Target, a MATH domain-containing protein from Miscanthus: MAKPATRVPNSPDARDQNGPRHARLHVRGFSRLQEEQCGGGFVDSPAFAVAGLHWAIRYYPGSDDGDGERGHVGTFVRLLTEGVVARASVGLLLLDQTNGLADALIWDEHRTLFDAAASADSCTRGTGKLATRSELKGSRFVRGDCLMIECVLDDVCRDNRLK

Starting minibinder: MEDFFPEEGELTPKQRLILEYRFLIYAFVRMAARKGDLDSEDIIELHAKMNDFLRKIVESGKFISPEEFAEELEKIAEEFLKEYFARKAAEQ

Backbone model:
Amino acid sequence: MAKPATRVPNSPDARDQNGPRHARLHVRGFSRLQEEQCGGGFVDSPAFAVAGLHWAIRYYPGSDDGDGERGHVGTFVRLLTEGVVARASVGLLLLDQTNGLADALIWDEHRTLFDAAASADSCTRGTGKLATRSELKGSRFVRGDCLMIECVLDDVCRDNRLK
Amino acid sequence: MEDFFPEEGELTPKQRLILEYRFLIYAFVRMAARKGDLDSEDIIELHAKMNDFLRKIVESGKFISPEEFAEELEKIAEEFLKEYFARKAAEQ
Repeated sequence: MAKPATRVPNSPDARDQNGPRHARLHVRGFSRLQEEQCGGGFVDSPAFAVAGLHWAIRYYPGSDDGDGERGHVGTFVRLLTEGVVARASVGLLLLDQTNGLADALIWDEHRTLFDAAASADSCTRGTGKLATRSELKGSRFVRGDCLMIECVLDDVCRDNRLK
Repeated sequence: MEDFFPEEGELTPKQRLILEYRFLIYAFVRMAARKGDLDSEDIIELHAKMNDFLRKIVESGKFISPEEFAEELEKIAEEFLKEYFARKAAEQ
């Protein structure tokens, strides 16, 4: 049996050794957050470490001016480490909470730049259109009024060109 | 229990295998993205195709080893890249 011809290591279980790094945000109280924080409020994950840098996931229950069911929720990954420039490939997924068979990769950006020294927008990457609230209500992605979002970071590297 | 993400140590062997498949899907999607320099929309489409394969395996009940799953993902990625490159060439 030939092993996969990939850039992933020669281990059948690549996630344990050299694969992408991931973190999850449990958005509890999905409906309550929508009612209380739709006007620009947000929820942050705890900080997590990848490649010696610190990151967080930020969720916006009302990320645009849309009202009611047509409004969007949004999610962004933030580089928290100050004074650095980094590159990473970033993916954002909605996790299937029923049986794990239909997770949805919603947003992905290849080798994007995080420049913590430039501006707040330069140290965040993601989408204000993760999904509409109507798409999430009653979906496989929301269970027990909890929405689970996963951030996957890959090929994280620091760029030491300080400004 | 209806929650697929129970606390650590509660996963059945089947659930652990499904998680291994999901990890492989993203690893192969990322590898293909590099090989083809894919944009975000193509990356998302490829993930959906590989996830559809996972769903069919589970619905059939005929589970395969992670190694066999990876071999099938490689085929899916190769076919996707062939179609992608053919499309790009036709746009020239």

All structures and binding outcomes described here are computed predictions, not measurements.

## Mutant 1

Phe4→Leu + Ile44→Thr is predicted to bind far worse than the starting design. The binder's Phe4 rests against target Asn99 and Gly100, and its Ile44, in helix 2, against Leu105. Both changes reduce nonpolar surface, but the mutant cannot be placed reliably, so their separate effects are unknown.

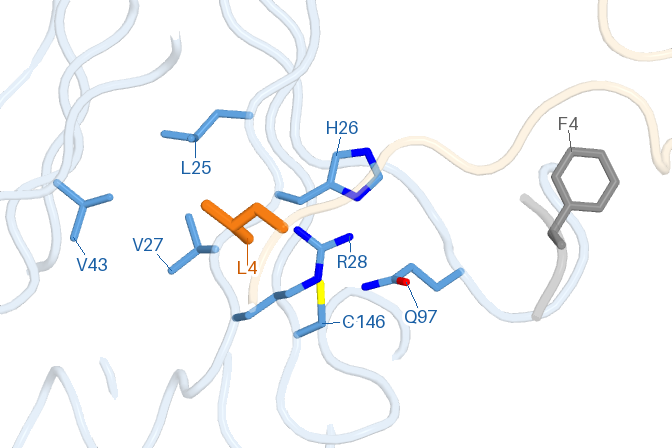
Phe4→Leu overlaid on the earlier pose near target His26, Arg28 and Gln97, with the old side chain gray, the new orange and target residues blue. Each close-up shows one of several predicted models, with close polar atoms joined by dashes; the text goes by what most predictions agree on, which may be fewer bonds.

## Mutant 2

Phe5→Tyr + Phe23→Ala gives a predicted gain and becomes the running best. In the binder's N-terminal loop, Tyr5 keeps target Arg24 and Met148 and trades Leu95 for Gln97, a polar neighbor that may suit its hydroxyl. In helix 1, Ala23 gives up contact with target Gly19 and Pro20. The binder also repositions, so neither change can claim the gain alone.

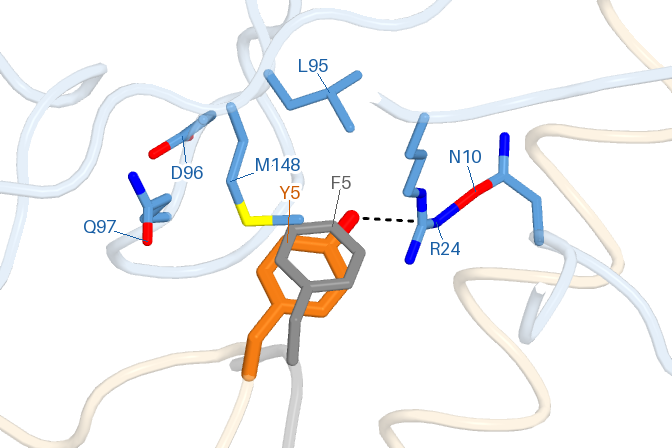
Phe5→Tyr among target Arg24, Leu95, Gln97 and Met148.

## Mutant 3

Ala23→Glu + Ser40→Ala outperforms the running best in silico and replaces it. Glu23 only grazes target Pro12 and His22, while Ala40, in helix 2, loses serine's hydrogen bond to the backbone of target Asp108. These contacts do not explain the gain.

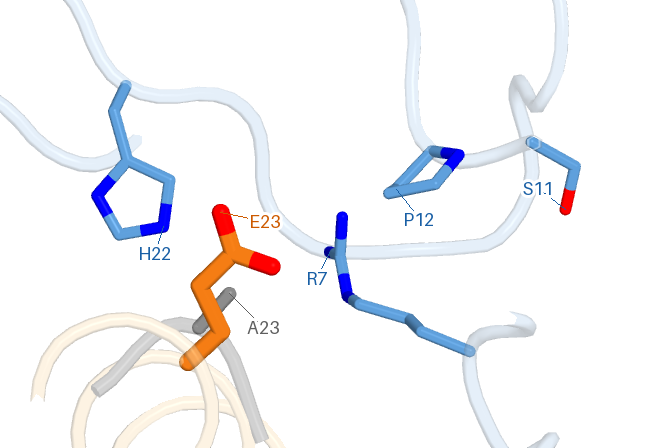
Ala23→Glu near target Pro12 and His22.

## Mutant 4

Phe28→Asp + Glu78→Leu is predicted to destabilize the complex severely, leaving no dependable pose. Phe28 in helix 1 and Glu78 in helix 3 had touched the target's Pro4 and Met1, respectively. Aspartate is a poor substitute for an aromatic ring and a weak helix former, so the binder's own fold may suffer.

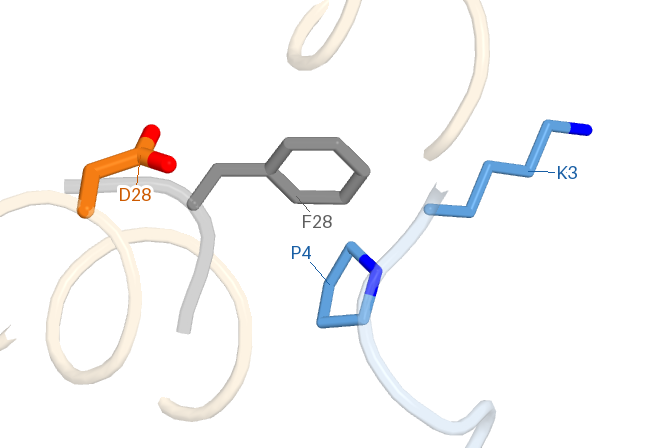
Phe28→Asp overlaid on the earlier pose beside target Lys3 and Pro4.

## Mutant 5

Tyr26→Thr + Glu74→Phe comes out far behind in the prediction. From helix 1, Tyr26 spans target His22, Leu93 and Val152 and hydrogen-bonds to Glu150; the short threonine reaches only Val152. In helix 3, Phe74 loses glutamate's contact with target Lys3. The binder shifts, and its Asp3 leaves target Arg143 for Arg32. Losing the ring's broad coverage is a plausible cause.

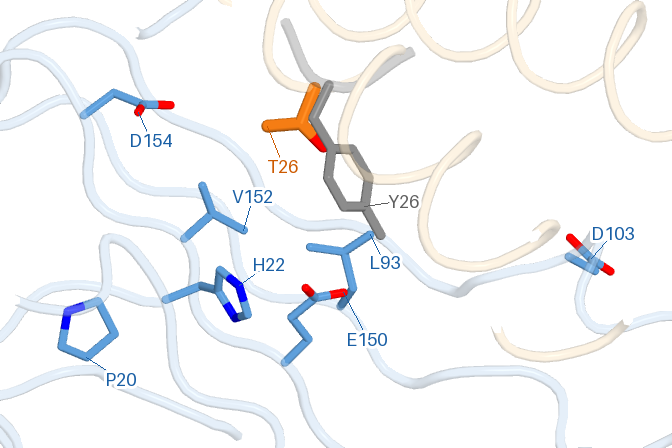
Tyr26→Thr with target His22, Leu93, Glu150 and Val152.

## Mutant 6

Arg30→Lys + Ala48→Lys is predicted to bind better and is carried forward. In helix 1, Arg30 forms a salt bridge with target Asp108, whereas Lys30 pairs with Glu109, Asp154 and Asp155. Its flexible, positive side chain seems well matched to this acidic cluster. The binder's Tyr26 also gains a hydrogen bond to Asp154, and its His47 meets Trp107. Position 48 has no lasting target contact before or after, though an indirect contribution is possible.

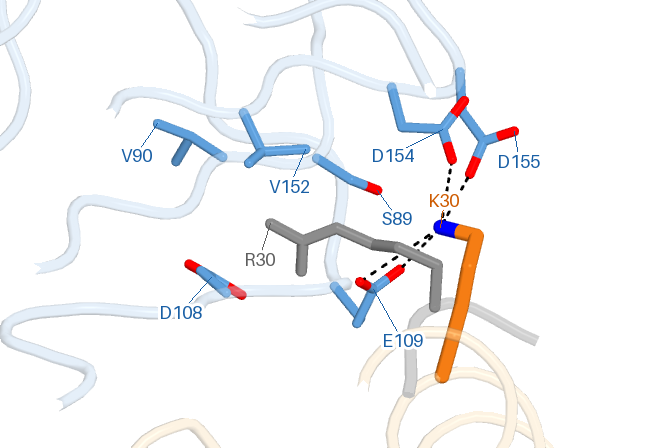
Arg30→Lys among target Asp108, Glu109, Asp154 and Asp155.

## Mutant 7

Leu11→Arg + Leu38→Ile brings a large predicted loss. Both sit in binder loops: position 11 holds no stable target contact with either residue, and Ile38 loses only a glancing touch on target His110. The binder moves, separating its Phe4 from Thr98 and its Tyr26 from Pro20. Direct contacts explain little here; altered loop geometry is one possibility.

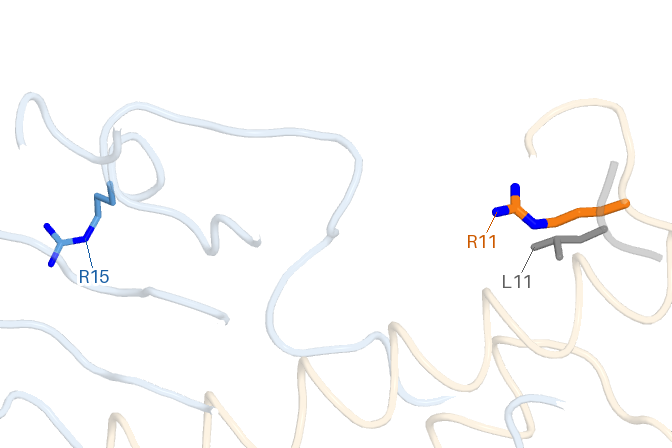
Leu11→Arg near target Arg15.

## Mutant 8

Glu2→Trp + Ile44→Phe underperforms by a wide margin in silico. The binder's Glu2 had only brushed target Gln97, Thr98 and Arg143, while Ile44 lay against Ile106. Either bulky ring might crowd its surroundings, but no trustworthy pose emerges to show this.

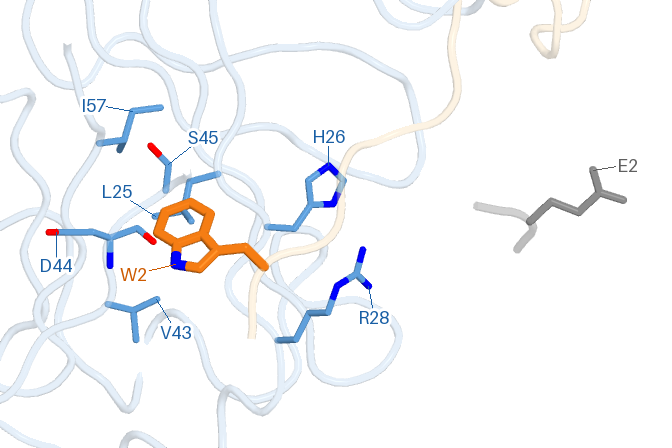
Glu2→Trp overlaid on the earlier pose near target His26, Arg28 and Val43.

## Mutant 9

Arg22→Ile + Ile44→Glu is predicted to bind much worse, with no credible placement on the target. Arg22, in helix 1, lies near the like-charged target Arg24 but forms a salt bridge with Glu150. Isoleucine would remove that attraction along with the repulsion, and Glu44 would put a charge against the nonpolar target Ile106. Either could be costly.

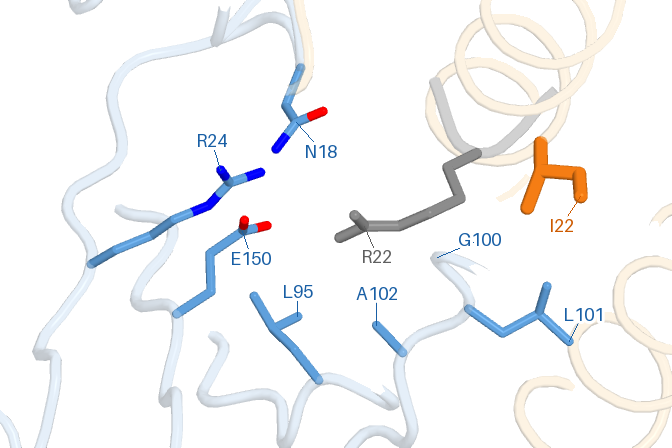
Arg22→Ile overlaid on the earlier pose near target Arg24 and Glu150.

## Mutant 10

Glu2→Asp + Ile44→Val comes out about level in the prediction, and the running best stands. Asp2 skims the same target residues as glutamate, and Val44 still meets Ile106. Each side chain loses a carbon but keeps its character. Threonine, phenylalanine and glutamate at 44 all appeared in much poorer pairs, which suggests, without proving, a preference for a compact aliphatic residue.

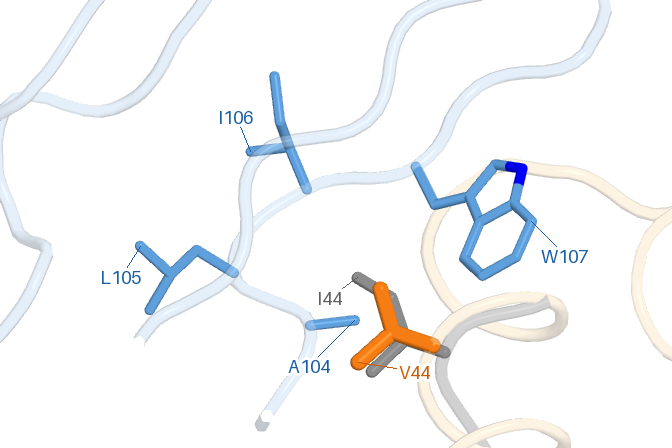
Ile44→Val beside target Leu105, Ile106 and Trp107.

## Mutant 11

Asp37→Asn + Asn51→Asp is predicted to destabilize the complex greatly. The binder's loop residue 37 loses its hydrogen bond to target His110. In helix 2, Asn51 hydrogen-bonds to the backbone of target Ala102; aspartate lacks the amide donor and instead lies against Leu101, near the negative Asp103. Lost bonds and charge repulsion could both contribute, and the pose shifts, parting binder Lys30 from its salt bridge with Glu109.

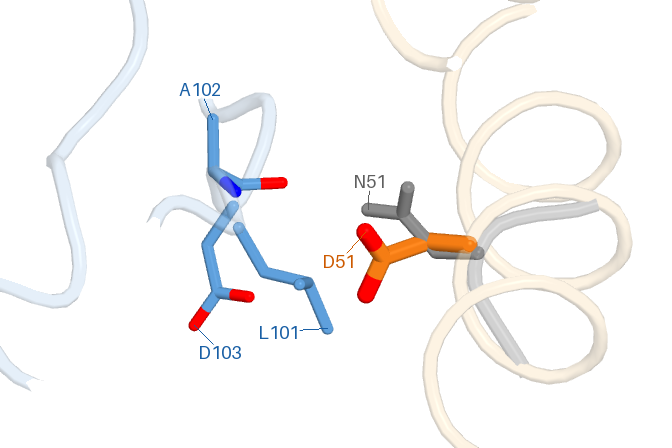
Asn51→Asp beside target Leu101, Ala102 and Asp103.

## Mutant 12

Tyr5→Gly + Asp39→Thr falls far behind in the prediction. Tyr5 covers target Arg24, Leu95, Gln97, Gly100 and Met148, whereas glycine merely grazes His26. Binder residue 39, in a loop, loses a faint contact with target His110. As the binder shifts, its Met1 and Asp3 release Arg143 and its Phe4 loses a backbone bond to Gln97, suggesting that the ring anchors the whole N-terminal segment.

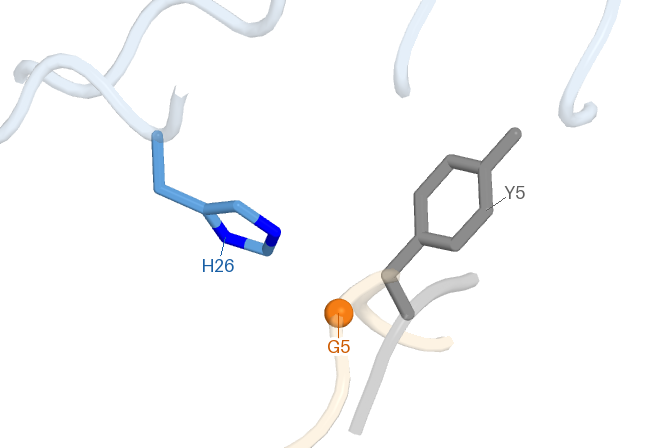
Tyr5→Gly near target His26, with the old binder overlaid on the new pose.

## Mutant 13

Asp3→Ser + Gly9→Ala shows a steep predicted loss, and its position on the target is uncertain. Serine cannot reproduce the salt bridge from Asp3 to target Arg143. Gly9 makes no regular target contact, but alanine may restrict the backbone angles this binder loop needs.

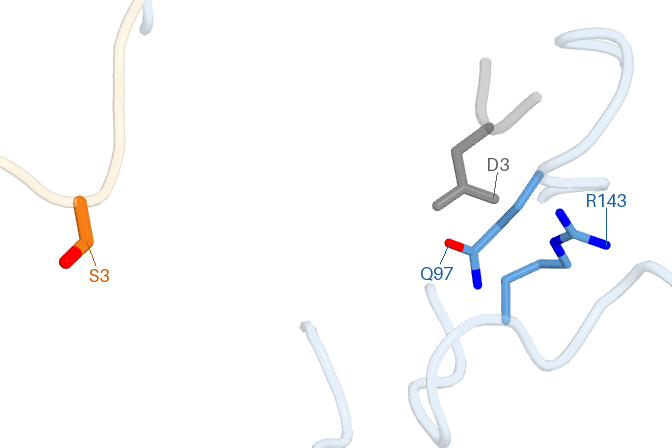
Asp3→Ser overlaid on the earlier pose near target Gln97 and Arg143.

## Mutant 14

Lys30→Arg + Val58→Gln is predicted to bind about as well as the running best, which is retained. Arg30 keeps salt bridges to target Glu109 and Asp154 but not Asp155, and binder Tyr26 loses its bond to Asp154. In helix 2, Gln58 turns a light contact into a hydrogen bond with the backbone of target Asn99. The effects may cancel, or both may be small.

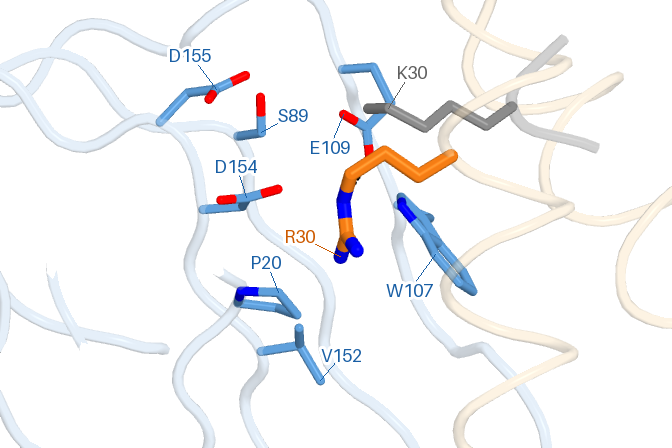
Lys30→Arg among target Glu109, Asp154 and Asp155.

## Mutant 15

Ile18→Leu + Lys30→Leu underperforms heavily in silico. In helix 1, Leu18 loses slight contacts with target Asn99, Gly100 and Leu101. Leu30 touches target Pro20, Trp107 and Asp154 in a shifted pose but cannot form salt bridges. Nonpolar packing appears not to replace a positive charge here, although the change at 18 may share the cost.

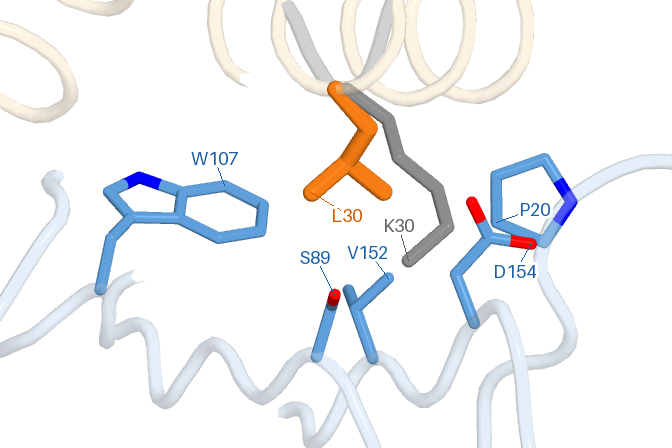
Lys30→Leu near target Pro20, Trp107 and Asp154, with the old binder overlaid on the new pose.

## What the target favors

The best design overall is mutant 6, which carries Phe5→Tyr + Phe23→Glu + Arg30→Lys + Ser40→Ala + Ala48→Lys. It has a confidently modelled interface and is predicted to bind far better than the start.

Final sequence: MEDFYPEEGELTPKQRLILEYRELIYAFVKMAARKGDLDAEDIIELHKKMNDFLRKIVESGKFISPEEFAEELEKIAEEFLKEYFARKAAEQ

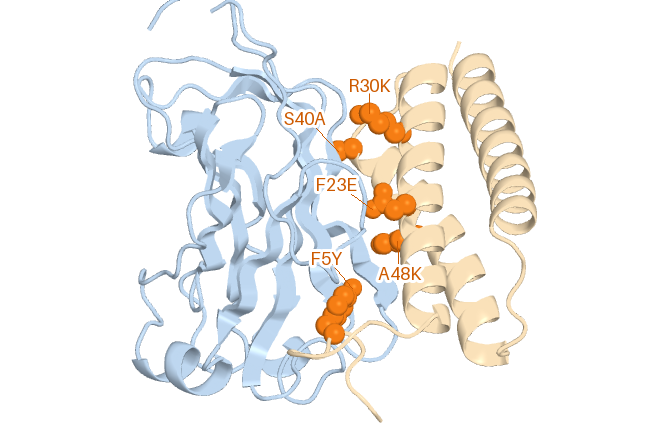
The final complex, target pale blue and binder pale orange, with side chains that differ from the start as orange spheres.

Because changes came in pairs, individual preferences are inferences. In the binder's N-terminal loop, the predictions favor an acidic residue at 3 for target Arg143, Phe4 against Thr98 to Gly100, and an aromatic ring at 5 over Arg24, Leu95 and Met148.

In helix 1, they favor Arg22 opposite target Glu150, Tyr26 across Pro20, Trp107 and Val152, and lysine or arginine at 30 facing Glu109 and Asp154, with binder Arg34 meeting Asp155. Just beyond, binder Asp37 bonds to His110.

Along helix 2, they favor isoleucine or valine at 44 against target Ile106, Ile43 and His47 on Trp107, and a neutral amide at 51 for the backbone of Ala102.

The predictions argue against stripping the rings from binder positions 5 and 26, removing the charges at 3, 22 and 30, or placing an acid near target Asp103. Loop residues with little target contact, such as the binder's Gly9, Leu11 and Leu38, also warrant caution.